Engineer: The target is a DUF4314 domain-containing protein: MTFPSREIVERVRREYPAGTRVRLEKMDDCQAPPIGTEGVVEGVDDTASLMVRWSNGSHLHVIYGEDEVRRI

The starting nanobody is: QVQLVESGGGLVQPGGSLRLSCAASGFTISSYAMIWVRQAPGKGPEWIAYILRNGGVVRDDSTKGRFTISRDNAKNTLYLQMTSLKPEDTALYYCARLDRDPDAPEYRGPGTQVTVSS

The two are predicted to dock like this:
Amino acid sequence: MTFPSREIVERVRREYPAGTRVRLEKMDDCQAPPIGTEGVVEGVDDTASLMVRWSNGSHLHVIYGEDEVRRI
Amino acid sequence: QVQLVESGGGLVQPGGSLRLSCAASGFTISSYAMIWVRQAPGKGPEWIAYILRNGGVVRDDSTKGRFTISRDNAKNTLYLQMTSLKPEDTALYYCARLDRDPDAPEYRGPGTQVTVSS
């Protein structure tokens, strides 16, 4: 997506730079990795969602305001 | 099959109001985050607001609070209430479903035209 930068997107990009390690705390999706799965942030898109490579092989994004992760 | 169809656009005077609707079929809108986007002629797309599965709203301050996203789960319909419309709001407005899976197809409607002119 090619949206203009937003204050929220910029804040999330500063908090979760590429390479940040995270652990999944909340994602209500039938395809979600198990809670506690670790992953590496690959980037933050223009909707402030985290693009994550999860250790179980999933690439599901973390939606801002809905899903939860914790940095480790 | 997933389908989104917008309606409610049209020609309106500056200062006017419109309510856009986005009727969804093939999925339950409360099961996904949903977004309103607009695209003016010669410009890239601009998101306006999201509504999350839990009902929380994330909005862009560029509209100065003039636009309000909402949904009616019983009607499976997303809304955008627009007030104090300006010529700069002239654009094609469409709704889309946000998906966590980067390999999923993009699901958006064809849009409804809003034209603000005297």
């Amino acid at each position: 997506m090619t949206f203009p930068s937003r204050e929220i997107v910029e804040r999330v990009r500063r908090e979760y730079p590429a390479g940040t390690r995270v652990r999944l705390e909340k994602m209500d999706d039938c395809q979600a990795p198990p809670i506690g799965t670790e992953g590496v942030v690959e980037g933050v898109d223009d909707t402030a969602s985290l693009m994550v490579r999860w250790s179980n092989g999933s690439h599901l994004h973390v939606i801002y305001g809905e899903d939860e992760v914790r940095r480790i | 099959q997933v389908q989104l169809v917008e309606s409610g656009g049209g020609l309106v005077q500056p200062g006017g109001s419109l309510r856009l609707s986005c009727a969804a079929s093939g999925f339950t809108i409360s099961s996904y985050a949903m977004i309103w986007v607009r695209q003016a002629p010669g410009k890239g797309p601009e998101w306006i607001a999201y509504i999350l599965r839990n009902g929380g709203v994330v909005r862009d301050d560029s509209t100065k609070g003039r636009f309000t996203i909402s949904r009616d789960n019983a009607k499976n319909t997303l809304y955008l209430q627009m007030t104090s419309l300006k010529p700069e709001d002239t654009a094609l407005y469409y709704c889309a479903r946000l998906d966590r899976d980067p390999d999923a197809p993009e699901y958006r409607g064809p849009g409804t035209q809003v034209t603000v002119s005297s």

How does it sit?

Analyst: All the structures and outcomes here are predicted, not measured. With each chain numbered sequentially, the binder's Arg100 in CDR3 forms salt bridges with the target's Asp29, Glu66 and Asp67, while Arg53 in CDR2 pairs with target Asp28 and Glu66. Binder Pro102 rests against target His59 and His61, Val58 lies on target Tyr64, and the framework meets target Phe3 and Arg6.

Engineer: What does R53N do?

Analyst: It ranks lower than the start, our reference. Arg53 has its salt bridges and a hydrogen bond to the backbone of target Asp28, whereas the variant cannot be placed reliably. Short, neutral asparagine probably lacks the reach and charge for this acidic patch.

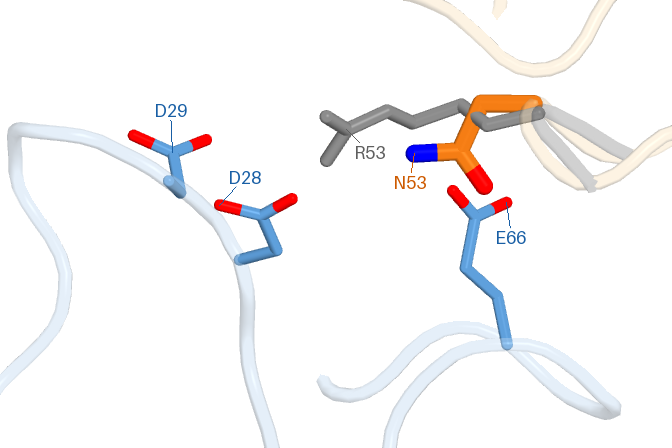
R53N is overlaid on the reference pose near target Asp28 and Glu66, with the old side chain gray, the new one orange and target residues blue. Only one of the repeated predictions is pictured each time, with dashes for its possible hydrogen bonds; only those that persist from model to model count as bonds in the text.

Engineer: And R100K in CDR3?

Analyst: The modelled interaction gets weaker. Besides its salt bridges, Arg100 lies against target Met27, Leu60 and Ile63 and shares a backbone hydrogen bond with target His61. Lysine keeps the charge but yields no dependable pose, suggesting that arginine's broad guanidinium group is needed to engage several carboxylates together.

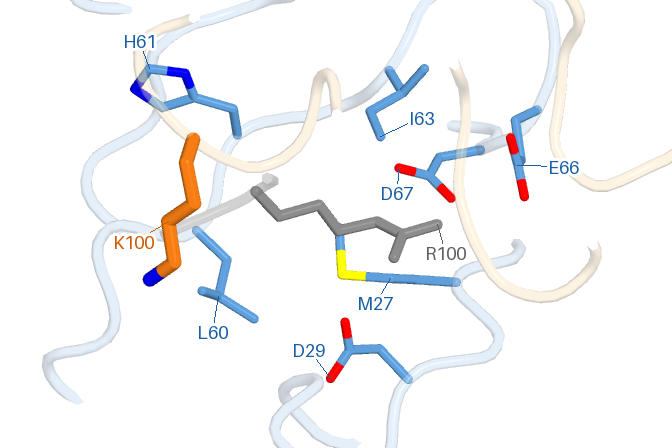
R100K is laid onto the reference pose among target Asp29, Glu66 and Asp67.

Engineer: How about an aromatic ring there, R100F?

Analyst: That ranks lower too, and its placement is uncertain. Phenylalanine could in principle cover the greasy residues that Arg100 touches, but it offers no charge to the surrounding acids.

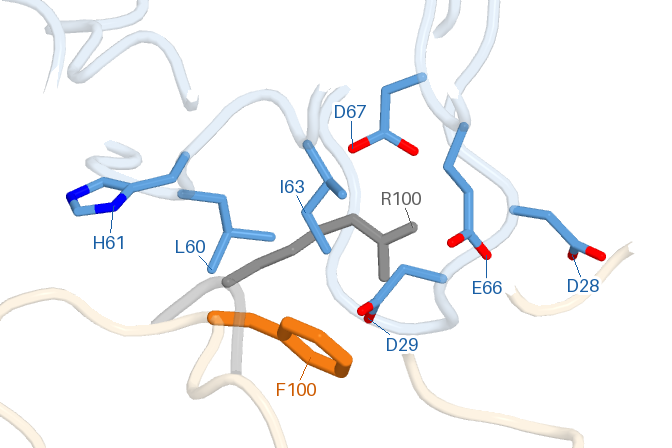
R100F is superimposed on the reference pose near target Asp29, Leu60 and Ile63.

Engineer: What about R100S + P102N?

Analyst: The pair ranks lower. No trustworthy pose replaces the old contacts of Arg100 with the target's acids and Pro102 with its histidines. Losing arginine may be explanation enough, so this round cannot tell us what asparagine does.

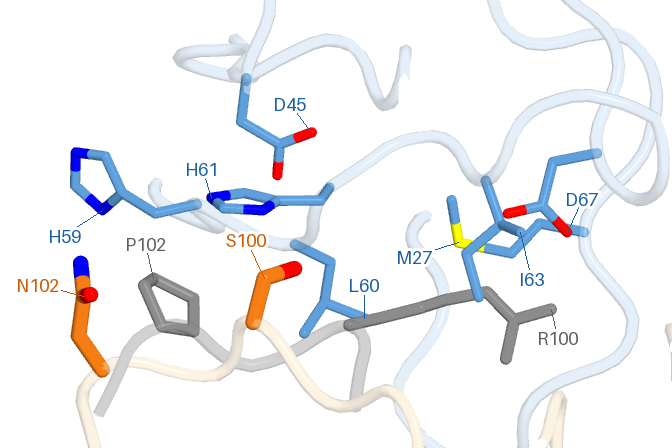
R100S + P102N is overlaid on the reference pose beside target His59, His61 and Asp67.

Engineer: Back in CDR2, how does R53K fare?

Analyst: It ranks higher and becomes the reference. Like arginine, Lys53 hydrogen-bonds to the backbone of target Asp28, rests on Glu66 and bonds to that glutamate through its own backbone. Arginine's salt bridges are absent from this particular model, so the contacts do not explain the gain. Taken with asparagine, the result suggests that a long, positive side chain suits the site.

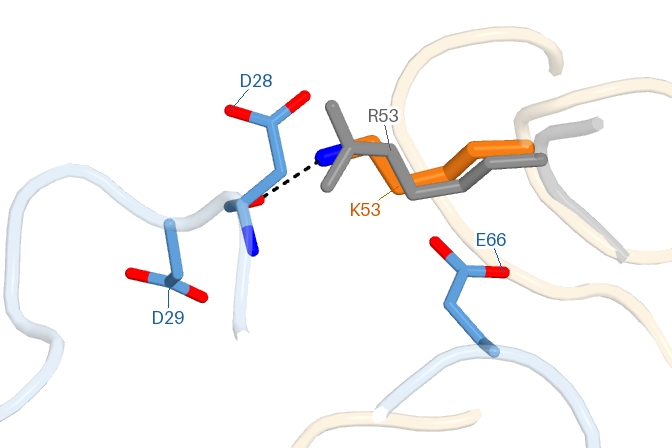
R53K is shown with target Asp28, Asp29 and Glu66.

Engineer: With Lys53 in place, what does V58M give?

Analyst: A weaker modelled interaction. Val58 in CDR2 sits against target Tyr64, but with methionine the binder has no reliable placement. A longer, more flexible chain may fit that ring less neatly than compact valine.

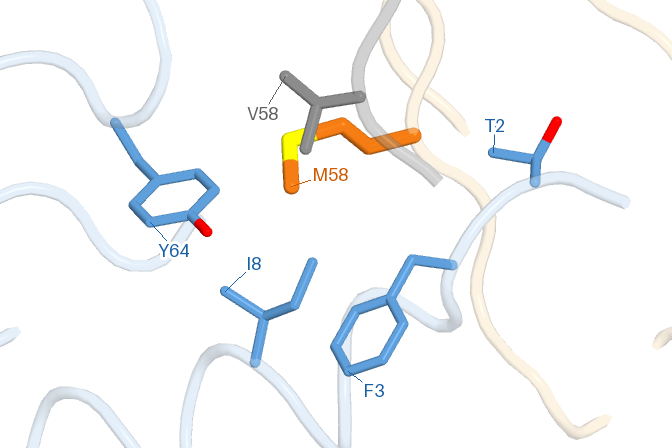
V58M appears near target Phe3, Ile8 and Tyr64.

Engineer: And D99E?

Analyst: This swap ranks higher, so Glu99 joins Lys53 in the reference. Neither aspartate nor glutamate at this CDR3 position touches the target consistently. The extra methylene might influence the loop's shape, but the contacts supply no explanation.

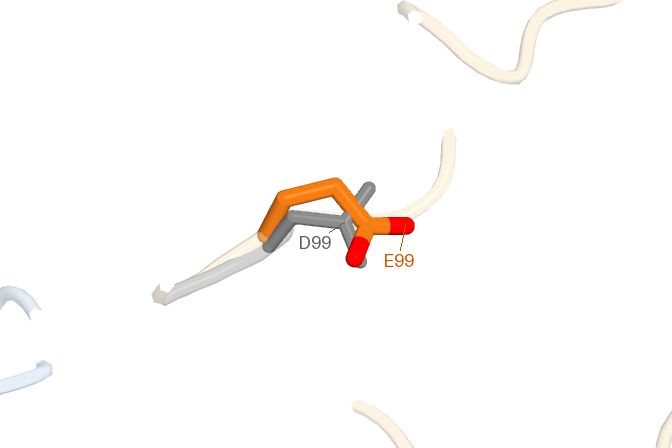
D99E is shown with no target residue close enough to draw.

Engineer: What happens with V58D + R59S?

Analyst: The modelled interaction weakens. Asp58 gives up valine's contact with target Tyr64, and binder Tyr50 loses a hydrogen bond to the backbone of target Thr47. Position 59 has no lasting contact before or after. Putting a charge at a hydrophobic contact is a plausible cause, though the swaps are not separated.

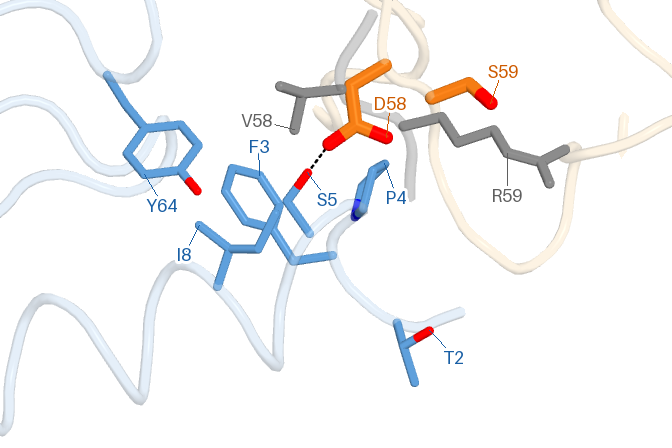
V58D + R59S is shown near target Phe3, Ile8 and Tyr64.

Engineer: How does P102M compare?

Analyst: It ranks lower. Met102 keeps proline's contacts with target His59 and His61, reaches target Met51 and Leu60, and adds a backbone hydrogen bond with His59. Binder Glu99 and Arg100 also gain backbone bonds to His61. However, binder Asp101 leaves Leu60, and Lys53 trades a salt bridge with target Asp28 for one with Glu66. The added contacts may not compensate for losing a loop shape held by proline's ring.

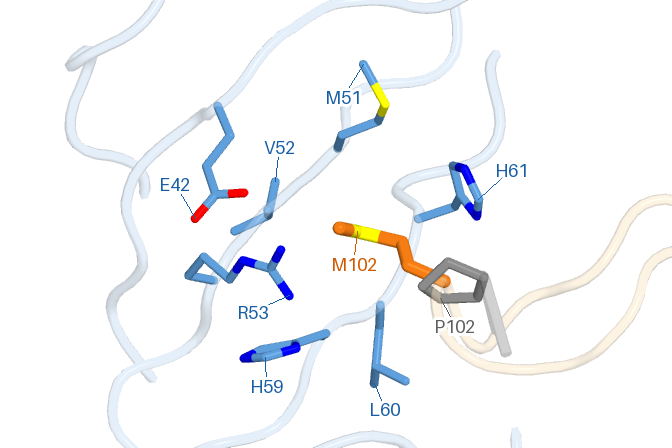
P102M is drawn with target Met51, His59, Leu60 and His61.

Engineer: What about N54Y + V58A, both in CDR2?

Analyst: Together they rank far lower. Where Asn54 only grazes target Glu66, tyrosine lies against it and hydrogen-bonds to target Asp28. Ala58 meets target Phe3 and Pro4 instead of Tyr64, and binder Arg100 gains a salt bridge with Glu66. Leaving Tyr64 may be costly, but neither swap can be blamed individually.

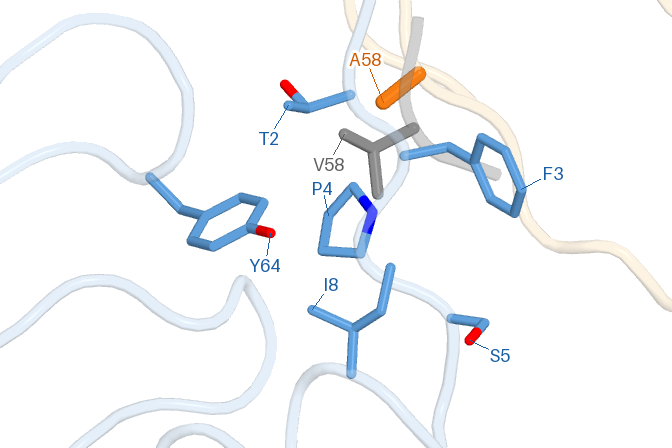
V58A is shown with target Phe3, Pro4 and Tyr64.

Engineer: And A33V + R59Q?

Analyst: The modelled interaction gets stronger, and both swaps enter the reference. Ala33 in CDR1 has no stable contact, whereas valine reaches target Ile63 and Glu66. Gln59 just brushes target Ile8, where arginine had no regular partner. Binder Trp47 and Leu98 also gain contacts with target Val9 and Thr47, respectively. Valine plausibly fills a gap, although the credit belongs to the pair.

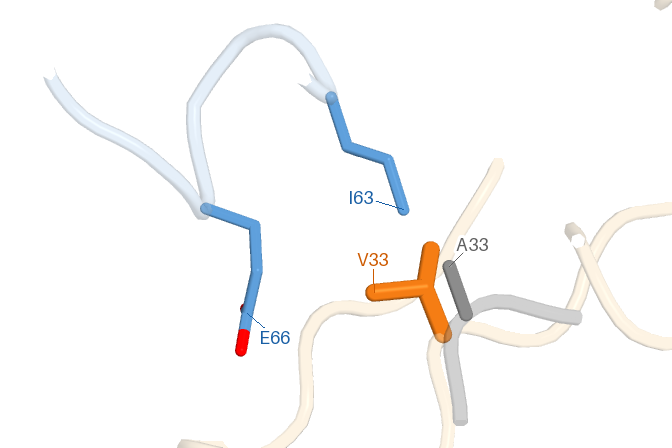
A33V appears beside target Ile63 and Glu66.

Engineer: From there, what does V33T + P102Q do?

Analyst: It ranks much lower. Threonine resembles valine in shape but is more polar, and it only skims target Ile63 and Glu66. Gln102 keeps target His61 but loses His59, while binder Glu46 picks up target Pro4. Packing thins at both swapped sites, so either could contribute.

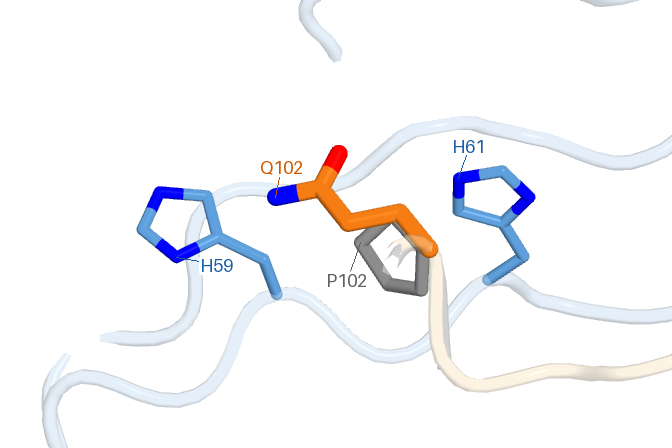
P102Q is shown with target His59 and His61.

Engineer: What about P102H alone?

Analyst: The modelled interaction becomes far weaker. Proline touches both target histidines, while His102 retains only His59, and binder Ser62 gains a contact with target Pro4. The larger, polar ring apparently cannot reproduce proline's fit or its restraint on the backbone.

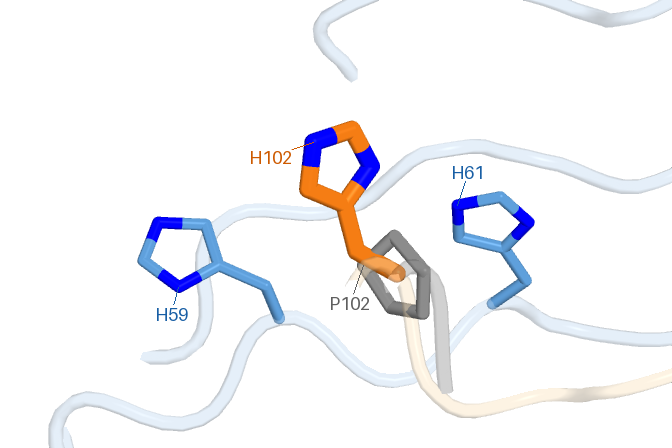
P102H is drawn next to target His59 and His61.

Engineer: How does V58L do?

Analyst: Leucine ranks lower. It rests on target Tyr64 just as valine does, so the contacts leave the drop unexplained. Alongside methionine, it hints that size and branching matter as well as hydrophobicity.

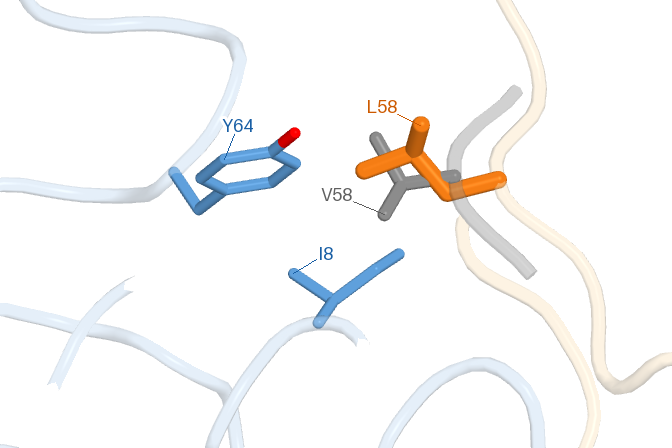
V58L is shown near target Ile8 and Tyr64.

Engineer: And P102G?

Analyst: Glycine weakens the modelled interaction. It loses target His59 and scarcely reaches His61. Binder Asp101 comes off target Leu60 and Trp47 off target Val9, though binder Glu46 gains a salt bridge with target Arg6. Since small and large replacements both fall short, proline's rigidity probably matters.

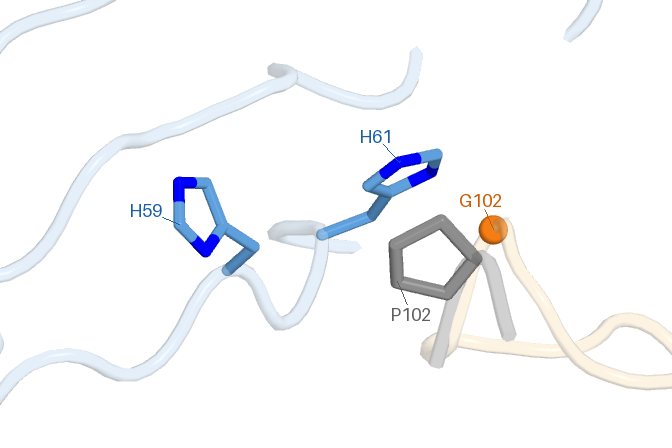
P102G appears with target His59 and His61.

Engineer: What does R100V give?

Analyst: A design that ranks far lower. In the reference, Arg100 bridges target Asp29 and Asp67 while lying against Met27, Leu60 and Ile63. The valine variant has no credible pose, presumably because it lacks both the length and the charged head.

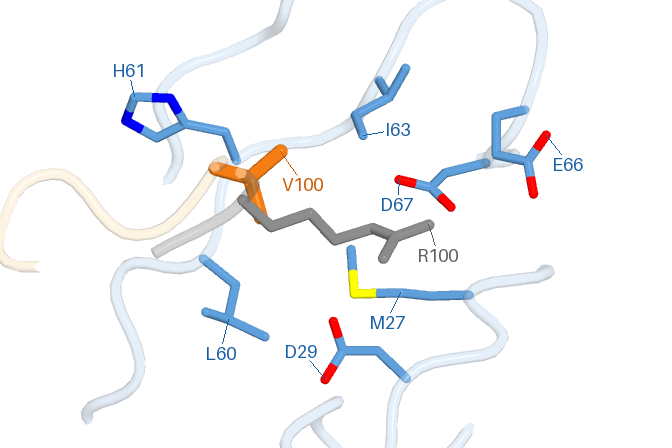
R100V is laid onto the reference pose among target Met27, Asp29, Ile63 and Asp67.

Engineer: Which design is best overall?

Analyst: The one carrying A33V + R53K + R59Q + D99E. It ranks far higher than the start, with moderate confidence in its predicted interface: QVQLVESGGGLVQPGGSLRLSCAASGFTISSYVMIWVRQAPGKGPEWIAYILKNGGVVQDDSTKGRFTISRDNAKNTLYLQMTSLKPEDTALYYCARLERDPDAPEYRGPGTQVTVSS

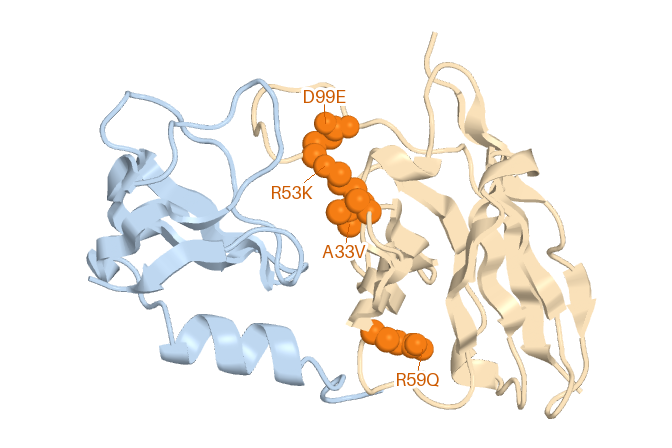
The whole final complex shows the target in pale blue and the binder in pale orange, with side chains that differ from the start as orange spheres.

Engineer: So what does this target want from a binder?

Analyst: The predictions favor positive side chains facing its acidic loops, with compact hydrophobic residues nearby. On the binder, that means arginine at 100 for target Asp29 and Asp67, and lysine at 53, which forms salt bridges with target Asp28 and Glu66 in the final model. They also favor proline at 102 against the target's histidines and valine at 58 against its Tyr64. Val33, on target Ile63, is supported only together with Gln59, and Glu99 is preferred without a steady contact.

They argue against replacing Arg100, even with lysine, against a short neutral residue at 53, and against longer chains at 58. Giving up Pro102 is disfavored too, even when its replacement touches more of the target.